Client: Which surface of the target, a VOC domain-containing protein, does this 77-residue minibinder cover?

The target, possibly a single domain of the protein, is: MEQSIQAWLNVKSSRKALEFYKQAFSAIETYCLDMGDDGVVAKLSVVGAEFWIGEESPDHKNFSPESLGGATTRMVLITDSPEKLFDRALKAGASQIFPVSTAHGWKLGRVVDPFGHHWEIGHPVEN

The starting binder is: EEKERVVMKADNVKLVQRGDILTVYIRGKTREIDLSDPEAIEQLLPDLERAILPNNEGASEEGSYYLKRVLSKAVKR

Predicted starting complex, target first:
């Protein structure tokens, strides 16, 4: 097994989050444990990059951004088509933080999803 | 009320509860477990943990954690 790092995004409504990431980012569900009223645990792939989602578990100090009033990390989604993916995220229910623009060596925009996780969507620019 | 309900589902695994009886489907095999018998639950755990494991080792620990939560709630019902 090769070494890797994968994020685990805590949310208050994991079933709704699963639907959002499939719609917004064309995420492929590669693993799903359905626990009924307790939500889901899922592993998602976006163009081969994998991350997890699950219901928050405060007893284990796994808090969602909704519970904290903000997030301690942000996801950077590297894509050749940032405007297209940014627009899809908005149509799926995300809110714009700033539009796709070029500054500081990057072309990117930023959204916050309905569960409070932030996504910068773009790519580095040369020169 | 005492109708069947799915309490857990993953690839090749399904747990369905009706009252104190848990029907466990693992890769086409079916077992019935009396939730009032803690030894029956304990003997089932290794097979369930193995069946819900993905190919990724990280999720095996999380699967065991969630499995225990779901079974605990099913007993409490």
């Amino acid at each position: 097994m090769e070494q890797s790092i994968q994020a685990w995004l805590n949310v208050k409504s994991s079933r709704k989050a699963l639907e959002f990431y499939k719609q917004a980012f064309s995420a492929i569900e590669t693993y799903c444990l359905d626990m009924g009223d307790d939500g889901v645990v899922a592993k998602l792939s976006v163009v081969g990059a994998e991350f997890w989602i699950g219901e928050e578990s405060p007893d284990h100090k796994n808090f969602s951004p909704e519970s904290l009033g903000g997030a301690t990390t942000r996801m950077v989604l590297i894509t050749d088509s940032p405007e297209k993916l940014f627009d899809r995220a908005l149509k799926a229910g995300a809110s714009q933080i700033f539009p796709v623009s070029t500054a500081h060596g990057w072309k990117l925009g930023r959204v916050v999803d309905p569960f409070g996780h932030h996504w910068e969507i773009g790519h580095p620019v040369e020169n | 009320e005492e109708k069947e309900r799915v309490v857990m589902k993953a690839d090749n695994v399904k747990l369905v509860q009706r009252g104190d009886i848990l029907t466990v489907y693992i890769r086409g095999k079916t077992r019935e477990i009396d939730l009032s018998d803690p030894e029956a639950i304990e003997q089932l755990l290794p097979d369930l943990e193995r069946a819900i494991l993905p190919n990724n080792e990280g999720a095996s620990e999380e699967g065991s954690y969630y499995l225990k939560r779901v079974l605990s709630k099913a007993v409490k019902r």

Consultant: It covers a strand face bearing the target's W8, Y31, L33, M35, V41 and W52, with D34, D38 and H60 around it. The binder's first strand pairs with the target backbone at D34, and two helices and their connecting loop lie alongside. Every structure and outcome here comes from a model, so each is plausible but unmeasured. Each step is compared with the incumbent, the best design so far.

Client: The first step changes the binder's E to R at position 57, A to D at position 59 and R to E at position 69. E57 has no steady contact, loop residue A59 touches the target's W52, and R69 grazes its D38. What happens?

Consultant: Predicted affinity is lower, and no reliable pose emerges. Acids beside the target's W52 and D38 could both be unwelcome, but the three changes cannot be separated.

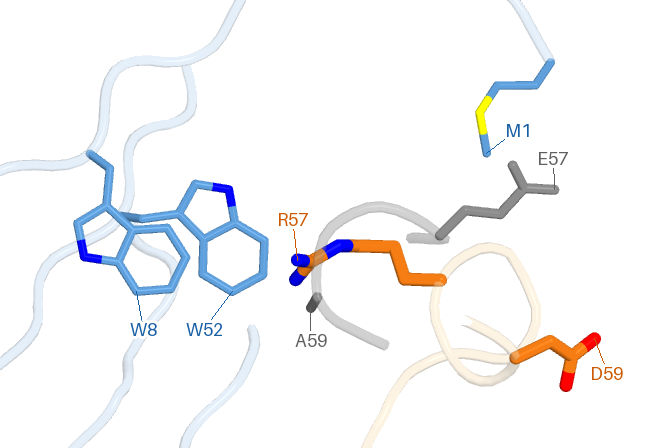
E to R at position 57 and A to D at position 59, overlaid on the earlier pose, with old side chains gray, new ones orange and the target's M1, W8 and W52 blue. Dashes in these pictures mark polar contacts in a single prediction; only those that persist from model to model count as bonds in the text.

Client: What about M to R at position 8 with Y to F at position 65? M8, on the first strand, lies against the target's L33 and M35, and Y65, on the second helix, against its H60.

Consultant: Computed binding goes down, and the binder's placement becomes uncertain. Charge against hydrophobic residues may be costly, though the lost hydroxyl could also matter.

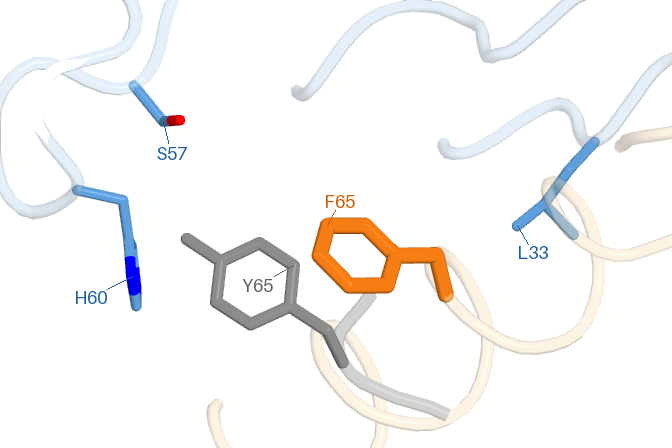
Y to F at position 65, overlaid on the earlier pose, with the target's L33, S57 and H60.

Client: Next come I to V at position 52, N to F at position 56 and E to P at position 57. The backbone of I52, in the first helix, hydrogen-bonds to the target's Y31; the two loop residues have no steady partners.

Consultant: This design is more likely to bind, by the model, and becomes the incumbent. V52 meets the target's L33, F56 nestles among W8, Y31, L33, V41 and W52, and P57 rests on both tryptophans. The binder's N55 now touches Y31, while its P54 and A59 lose their contacts. Covering that hydrophobic patch probably helps, though no single change can take the credit.

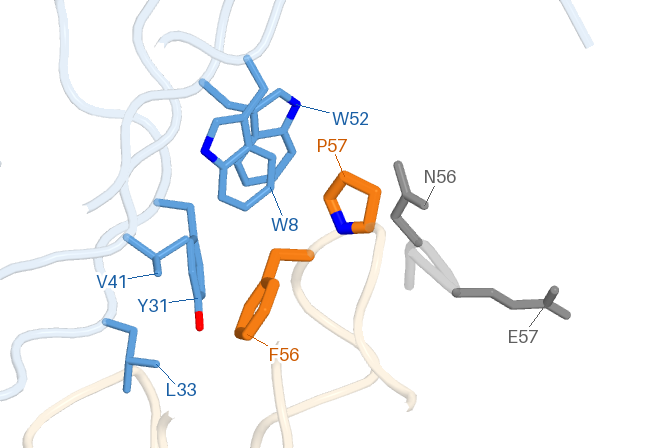
N to F at position 56 and E to P at position 57, with the old binder overlaid on the new pose, by the target's W8, Y31, L33, V41 and W52.

Client: And P to T at position 57, where the proline rests on the target's W8 and W52?

Consultant: The calculation disfavors it and finds no dependable pose. Proline's ring plausibly both fits against the tryptophans and steadies the loop.

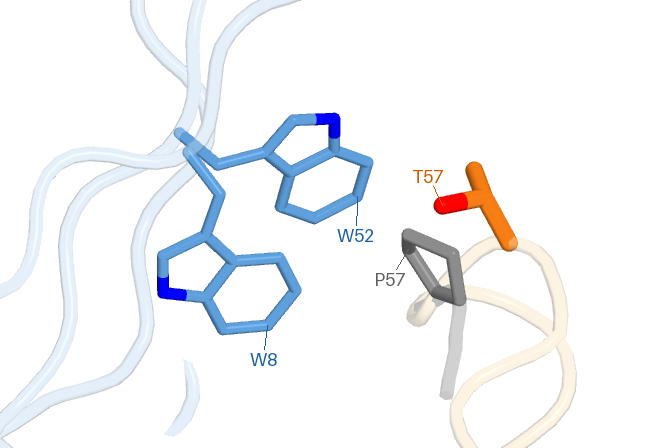
P to T at position 57, beside the target's W8 and W52.

Client: The binder's M8 now touches the target's L33. What does M to K at position 8 do?

Consultant: Predicted affinity decreases sharply, with no settled pose. Like the earlier arginine, lysine brings charge to a hydrophobic contact, and here the change stands alone.

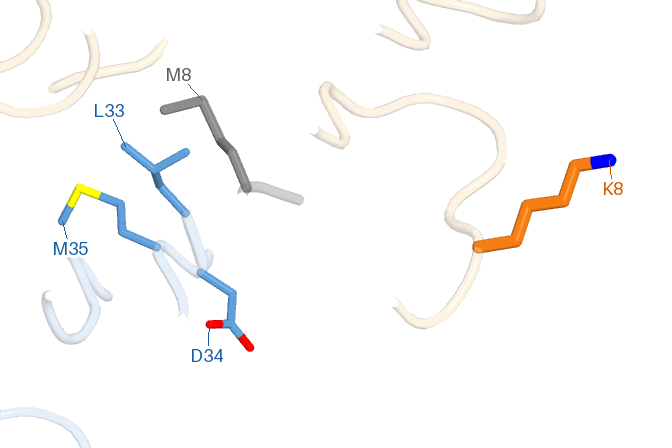
M to K at position 8, overlaid on the earlier pose, with the target's L33, D34 and M35.

Client: How about N to L at position 55, in the first helix, where asparagine leans on the target's Y31?

Consultant: The binder is less likely to bind, by the model, and its position is unclear. This spot may prefer a polar side chain.

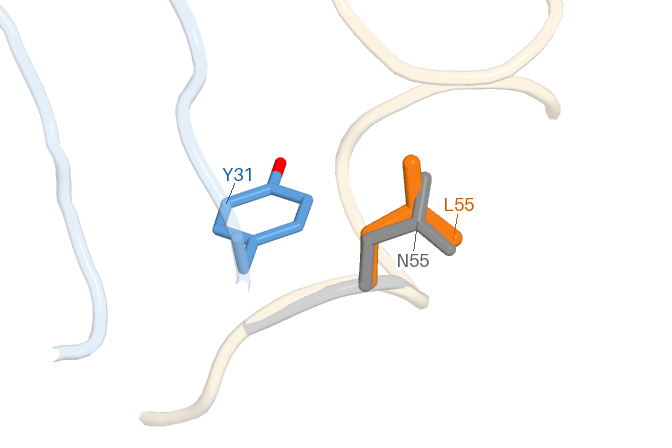
N to L at position 55, beside the target's Y31.

Client: Then F to T at position 56? The phenylalanine sits among the target's W8, Y31, L33, V41 and W52.

Consultant: Computed binding goes down steeply, leaving no trustworthy pose. Threonine is presumably too small and polar to fill that hollow.

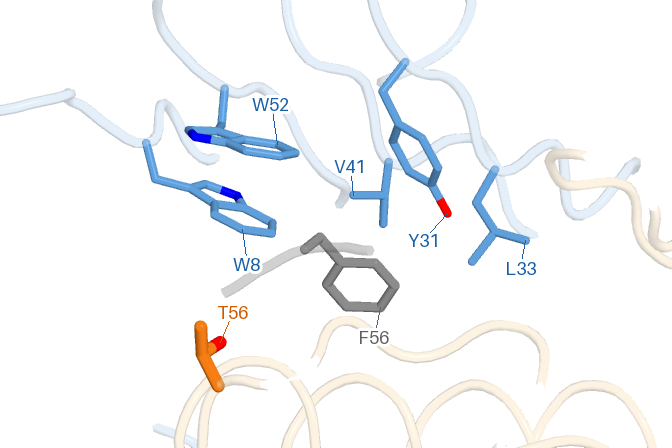
F to T at position 56, overlaid on the earlier pose, with the target's W8, Y31, L33, V41 and W52.

Client: What of N to Q at position 55, again the residue against the target's Y31?

Consultant: Predicted affinity increases, making this the incumbent. Q55 both touches Y31 and hydrogen-bonds to it, and the binder's D11 now meets that ring too. The extra methylene probably brings the amide within reach, offering a bond that leucine's side chain cannot make.

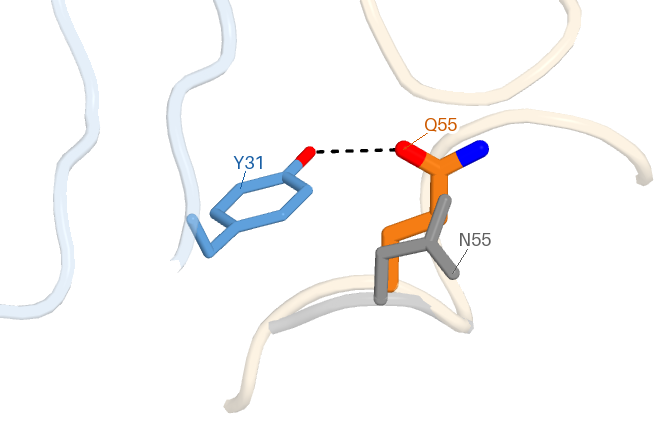
N to Q at position 55, beside the target's Y31.

Client: Now take K to R at position 9, D to M at position 11 and R to K at position 77. K9 pairs backbone to backbone with the target's D34, D11 touches its Y31, and the terminal R77 has no steady partner.

Consultant: The set is disfavored by the calculation. R9 keeps the pairing, M11 only brushes Y31, and K77 forms a salt bridge with the target's D37. Reduced contact with Y31 may outweigh that bridge, but no change is isolated.

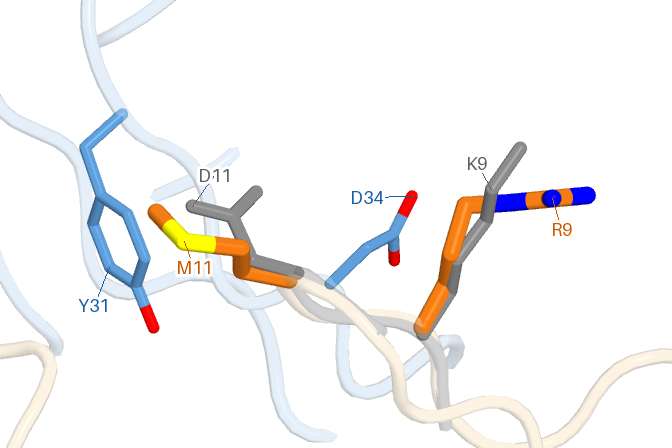
K to R at position 9 and D to M at position 11, with the target's Y31 and D34.

Client: And K to E at position 9 alone, where the backbone bonds to the target's D34?

Consultant: Predicted affinity is lower, although the backbone bond survives. An acid near the target's D34 may be repelled.

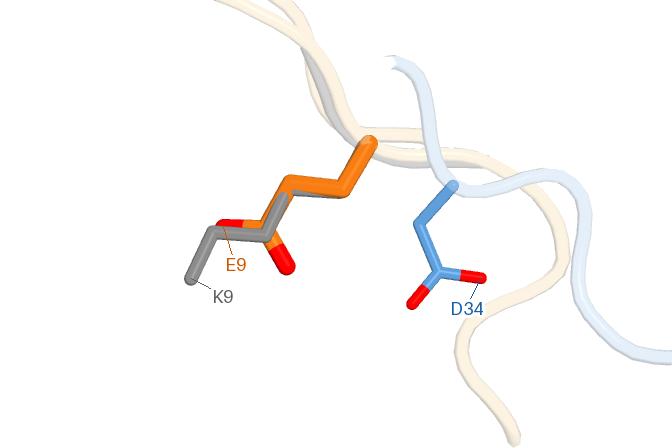
K to E at position 9, beside the target's D34.

Client: On the second helix, V70 touches the target's M35 and D38. How does V to I at position 70 fare?

Consultant: Computed binding goes down. I70 retains M35 but loses D38, which suggests that the extra bulk disturbs a close fit.

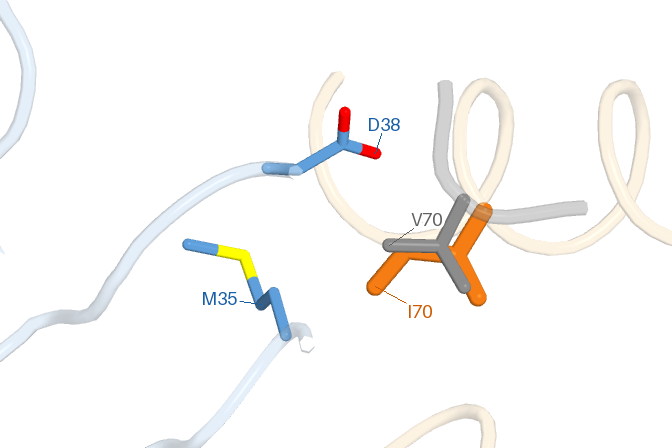
V to I at position 70, with the target's M35 and D38.

Client: The same helix takes Y to M at position 66 and K to R at position 73. Y66 contacts the target's M35 and V41 and hydrogen-bonds to its E55 backbone; K73 forms a salt bridge with its D38.

Consultant: The calculation favors the pair, and both carry forward. M66 keeps M35 and V41 without the hydrogen bond, and R73 keeps the bridge. Flexible methionine may fit better, or arginine may engage the acid better; the contacts do not say which.

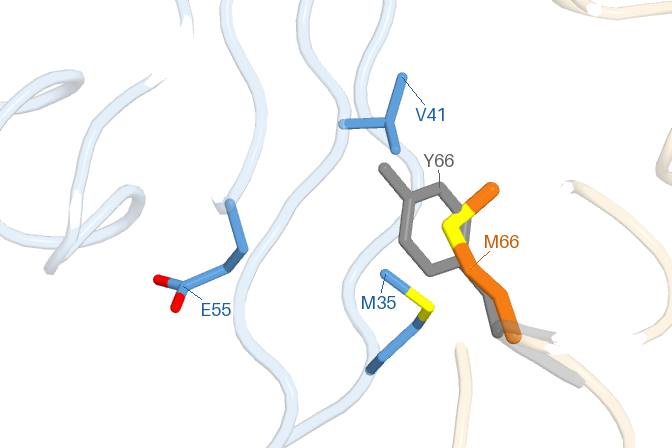
Y to M at position 66, with the target's M35, V41 and E55.

Client: What about K to F at position 9, the residue paired with the target's D34?

Consultant: It is much less likely to bind, by the model, and lacks a convincing pose. The side chain evidently matters even at a backbone contact; an aromatic ring may suit these acidic surroundings poorly.

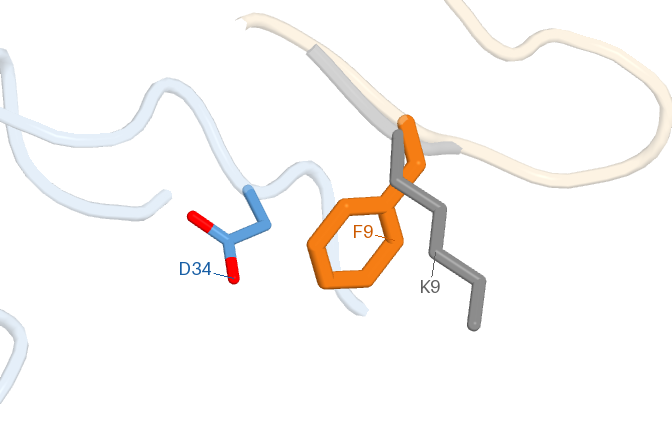
K to F at position 9, overlaid on the earlier pose, beside the target's D34.

Client: And V to I at position 52, where valine meets the target's L33?

Consultant: Predicted affinity is essentially unchanged, so the incumbent stays. Isoleucine touches L33 as well, suggesting that the earlier three-part gain owes more to the loop changes.

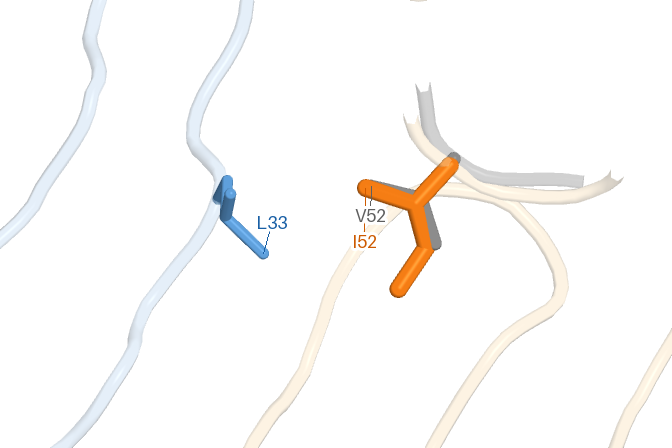
V to I at position 52, beside the target's L33.

Client: The binder's A10, on the first strand, also touches L33. What follows from A to I at position 10?

Consultant: Predicted affinity decreases greatly, and no pose is well supported. A branched side chain probably crowds the paired strands.

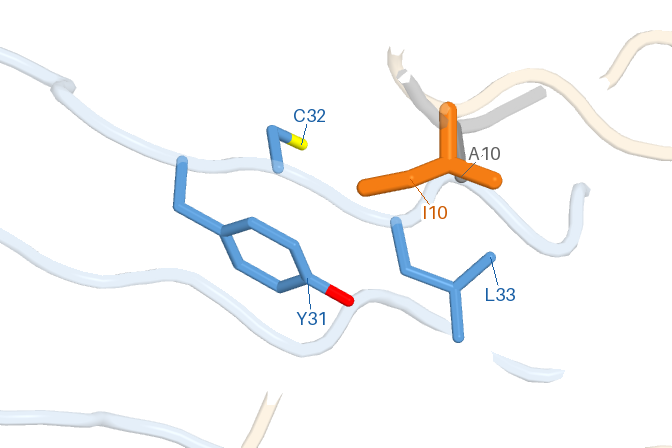
A to I at position 10, with the target's Y31, C32 and L33.

Client: Consider M to F at position 8, K to E at position 9 and K to L at position 76. M8 touches the target's L33, K9 pairs with its D34, and K76 has no steady contact.

Consultant: The calculation strongly disfavors this and cannot place the binder reliably. E9 already carries a predicted cost alone. A rigid ring at position 8 might add to it, but L76 cannot be excluded.

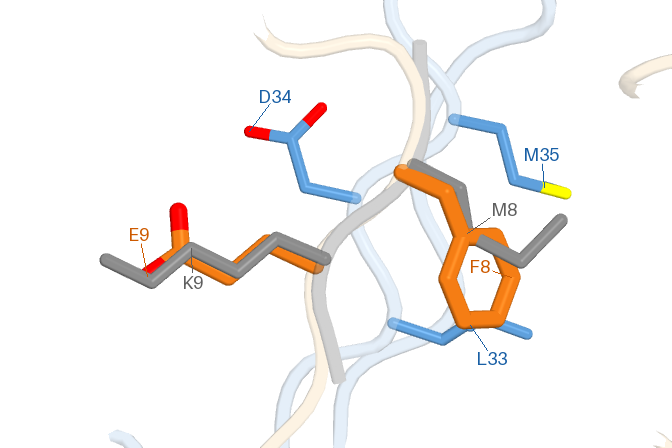
M to F at position 8 and K to E at position 9, with the target's L33, D34 and M35.

Client: What if K to E at position 9 comes with E to Q at position 62 and S to D at position 64? K9 pairs with the target's D34; on the second helix, E62 touches its H60 and S64 has no steady partner.

Consultant: Computed binding goes down. The pairing persists, Q62 touches the target's S57 and H60 and hydrogen-bonds to its N62, and the binder's R69 reaches D38. D64 stays unengaged. E9 may account for the loss, leaving the other changes unresolved.

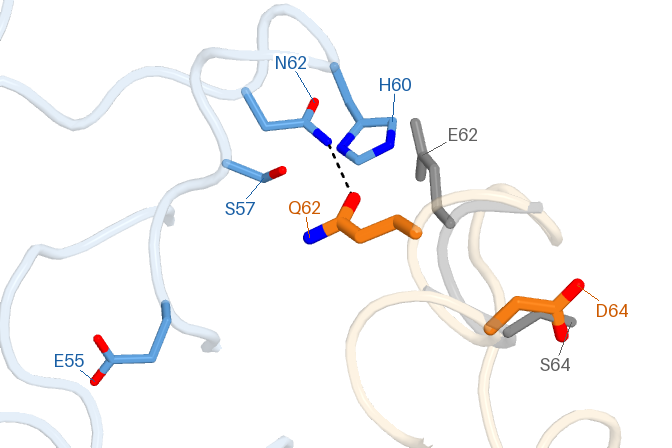
E to Q at position 62 and S to D at position 64, with the target's E55, S57, H60 and N62.

Client: How about S to P at position 60, at the start of the second helix? The serine makes no steady target contact.

Consultant: Predicted affinity is higher, and this becomes the incumbent. Proline has no steady contact either, so the contacts offer no explanation. It may stiffen the start of the helix.

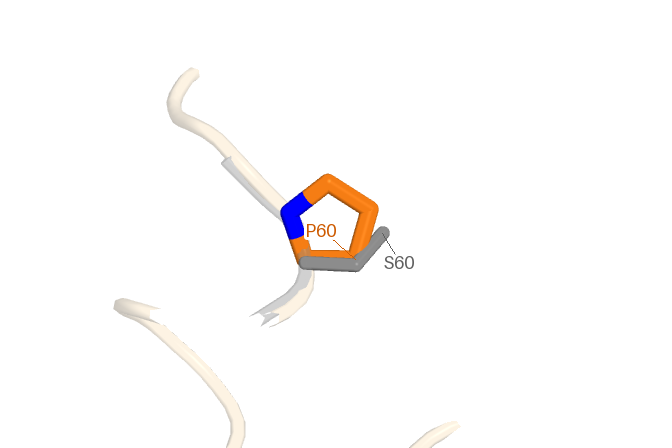
S to P at position 60, with no target residue near enough to draw.

Client: And F to W at position 56? In the incumbent, F56 touches the target's Y31, L33, V41 and W52.

Consultant: Computed binding goes down sharply, even though W56 keeps those neighbors and adds the target's W8. With threonine also disfavored, the hollow seems to select for size and shape, and the larger ring may strain the fit.

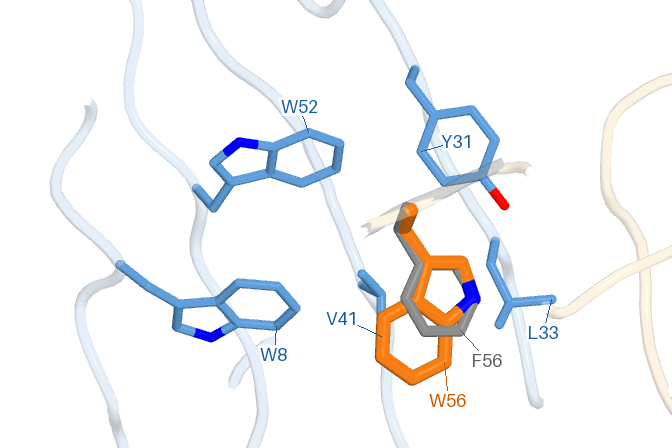
F to W at position 56, with the target's W8, Y31, L33, V41 and W52.

Client: Which design comes out best overall?

Consultant: The one carrying V52, Q55, F56, P57, P60, M66 and R73. It has a confidently modelled interface and is far more likely to bind than the start, by the model.

Its sequence is: EEKERVVMKADNVKLVQRGDILTVYIRGKTREIDLSDPEAIEQLLPDLERAVLPQFPGAPEEGSYMLKRVLSRAVKR

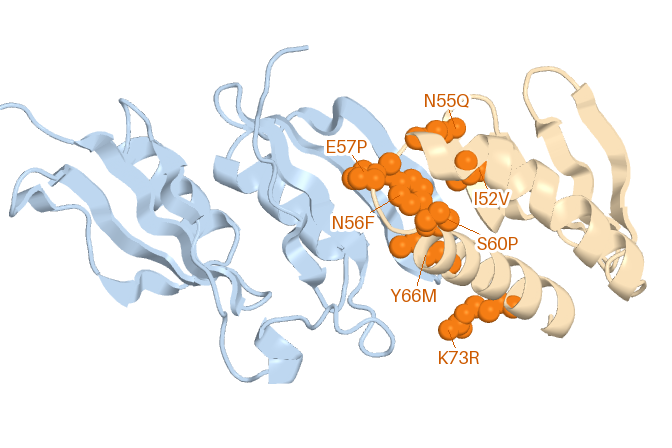
The final complex, with the target pale blue, the binder pale orange and side chains that differ from the start as orange spheres.

Client: So what does this target want from a binder?

Consultant: The predictions favor a closely fitted hydrophobic center: the binder's F56 among the target's Y31, L33, V41 and W52, with P57 against W8 and W52. Beside it, they favor Q55 hydrogen-bonding to Y31 and either valine or isoleucine at position 52. On the binder's strand, they favor M8 and a small A10 against L33, with K9 pairing to D34.

On the second helix, the favored design starts with P60, lays M66 and V70 on the target's M35, and offers R69 and R73 to its D38. The binder's E61, E62 and Y65 meet the target's H60, though none is tested alone.

The predictions argue against positive charge at position 8, an acid or aromatic ring at 9, extra bulk at 10 or 70, leucine at 55, and threonine at 56 or 57. They also disfavor tryptophan at 56, where fit appears to count for more than added contact.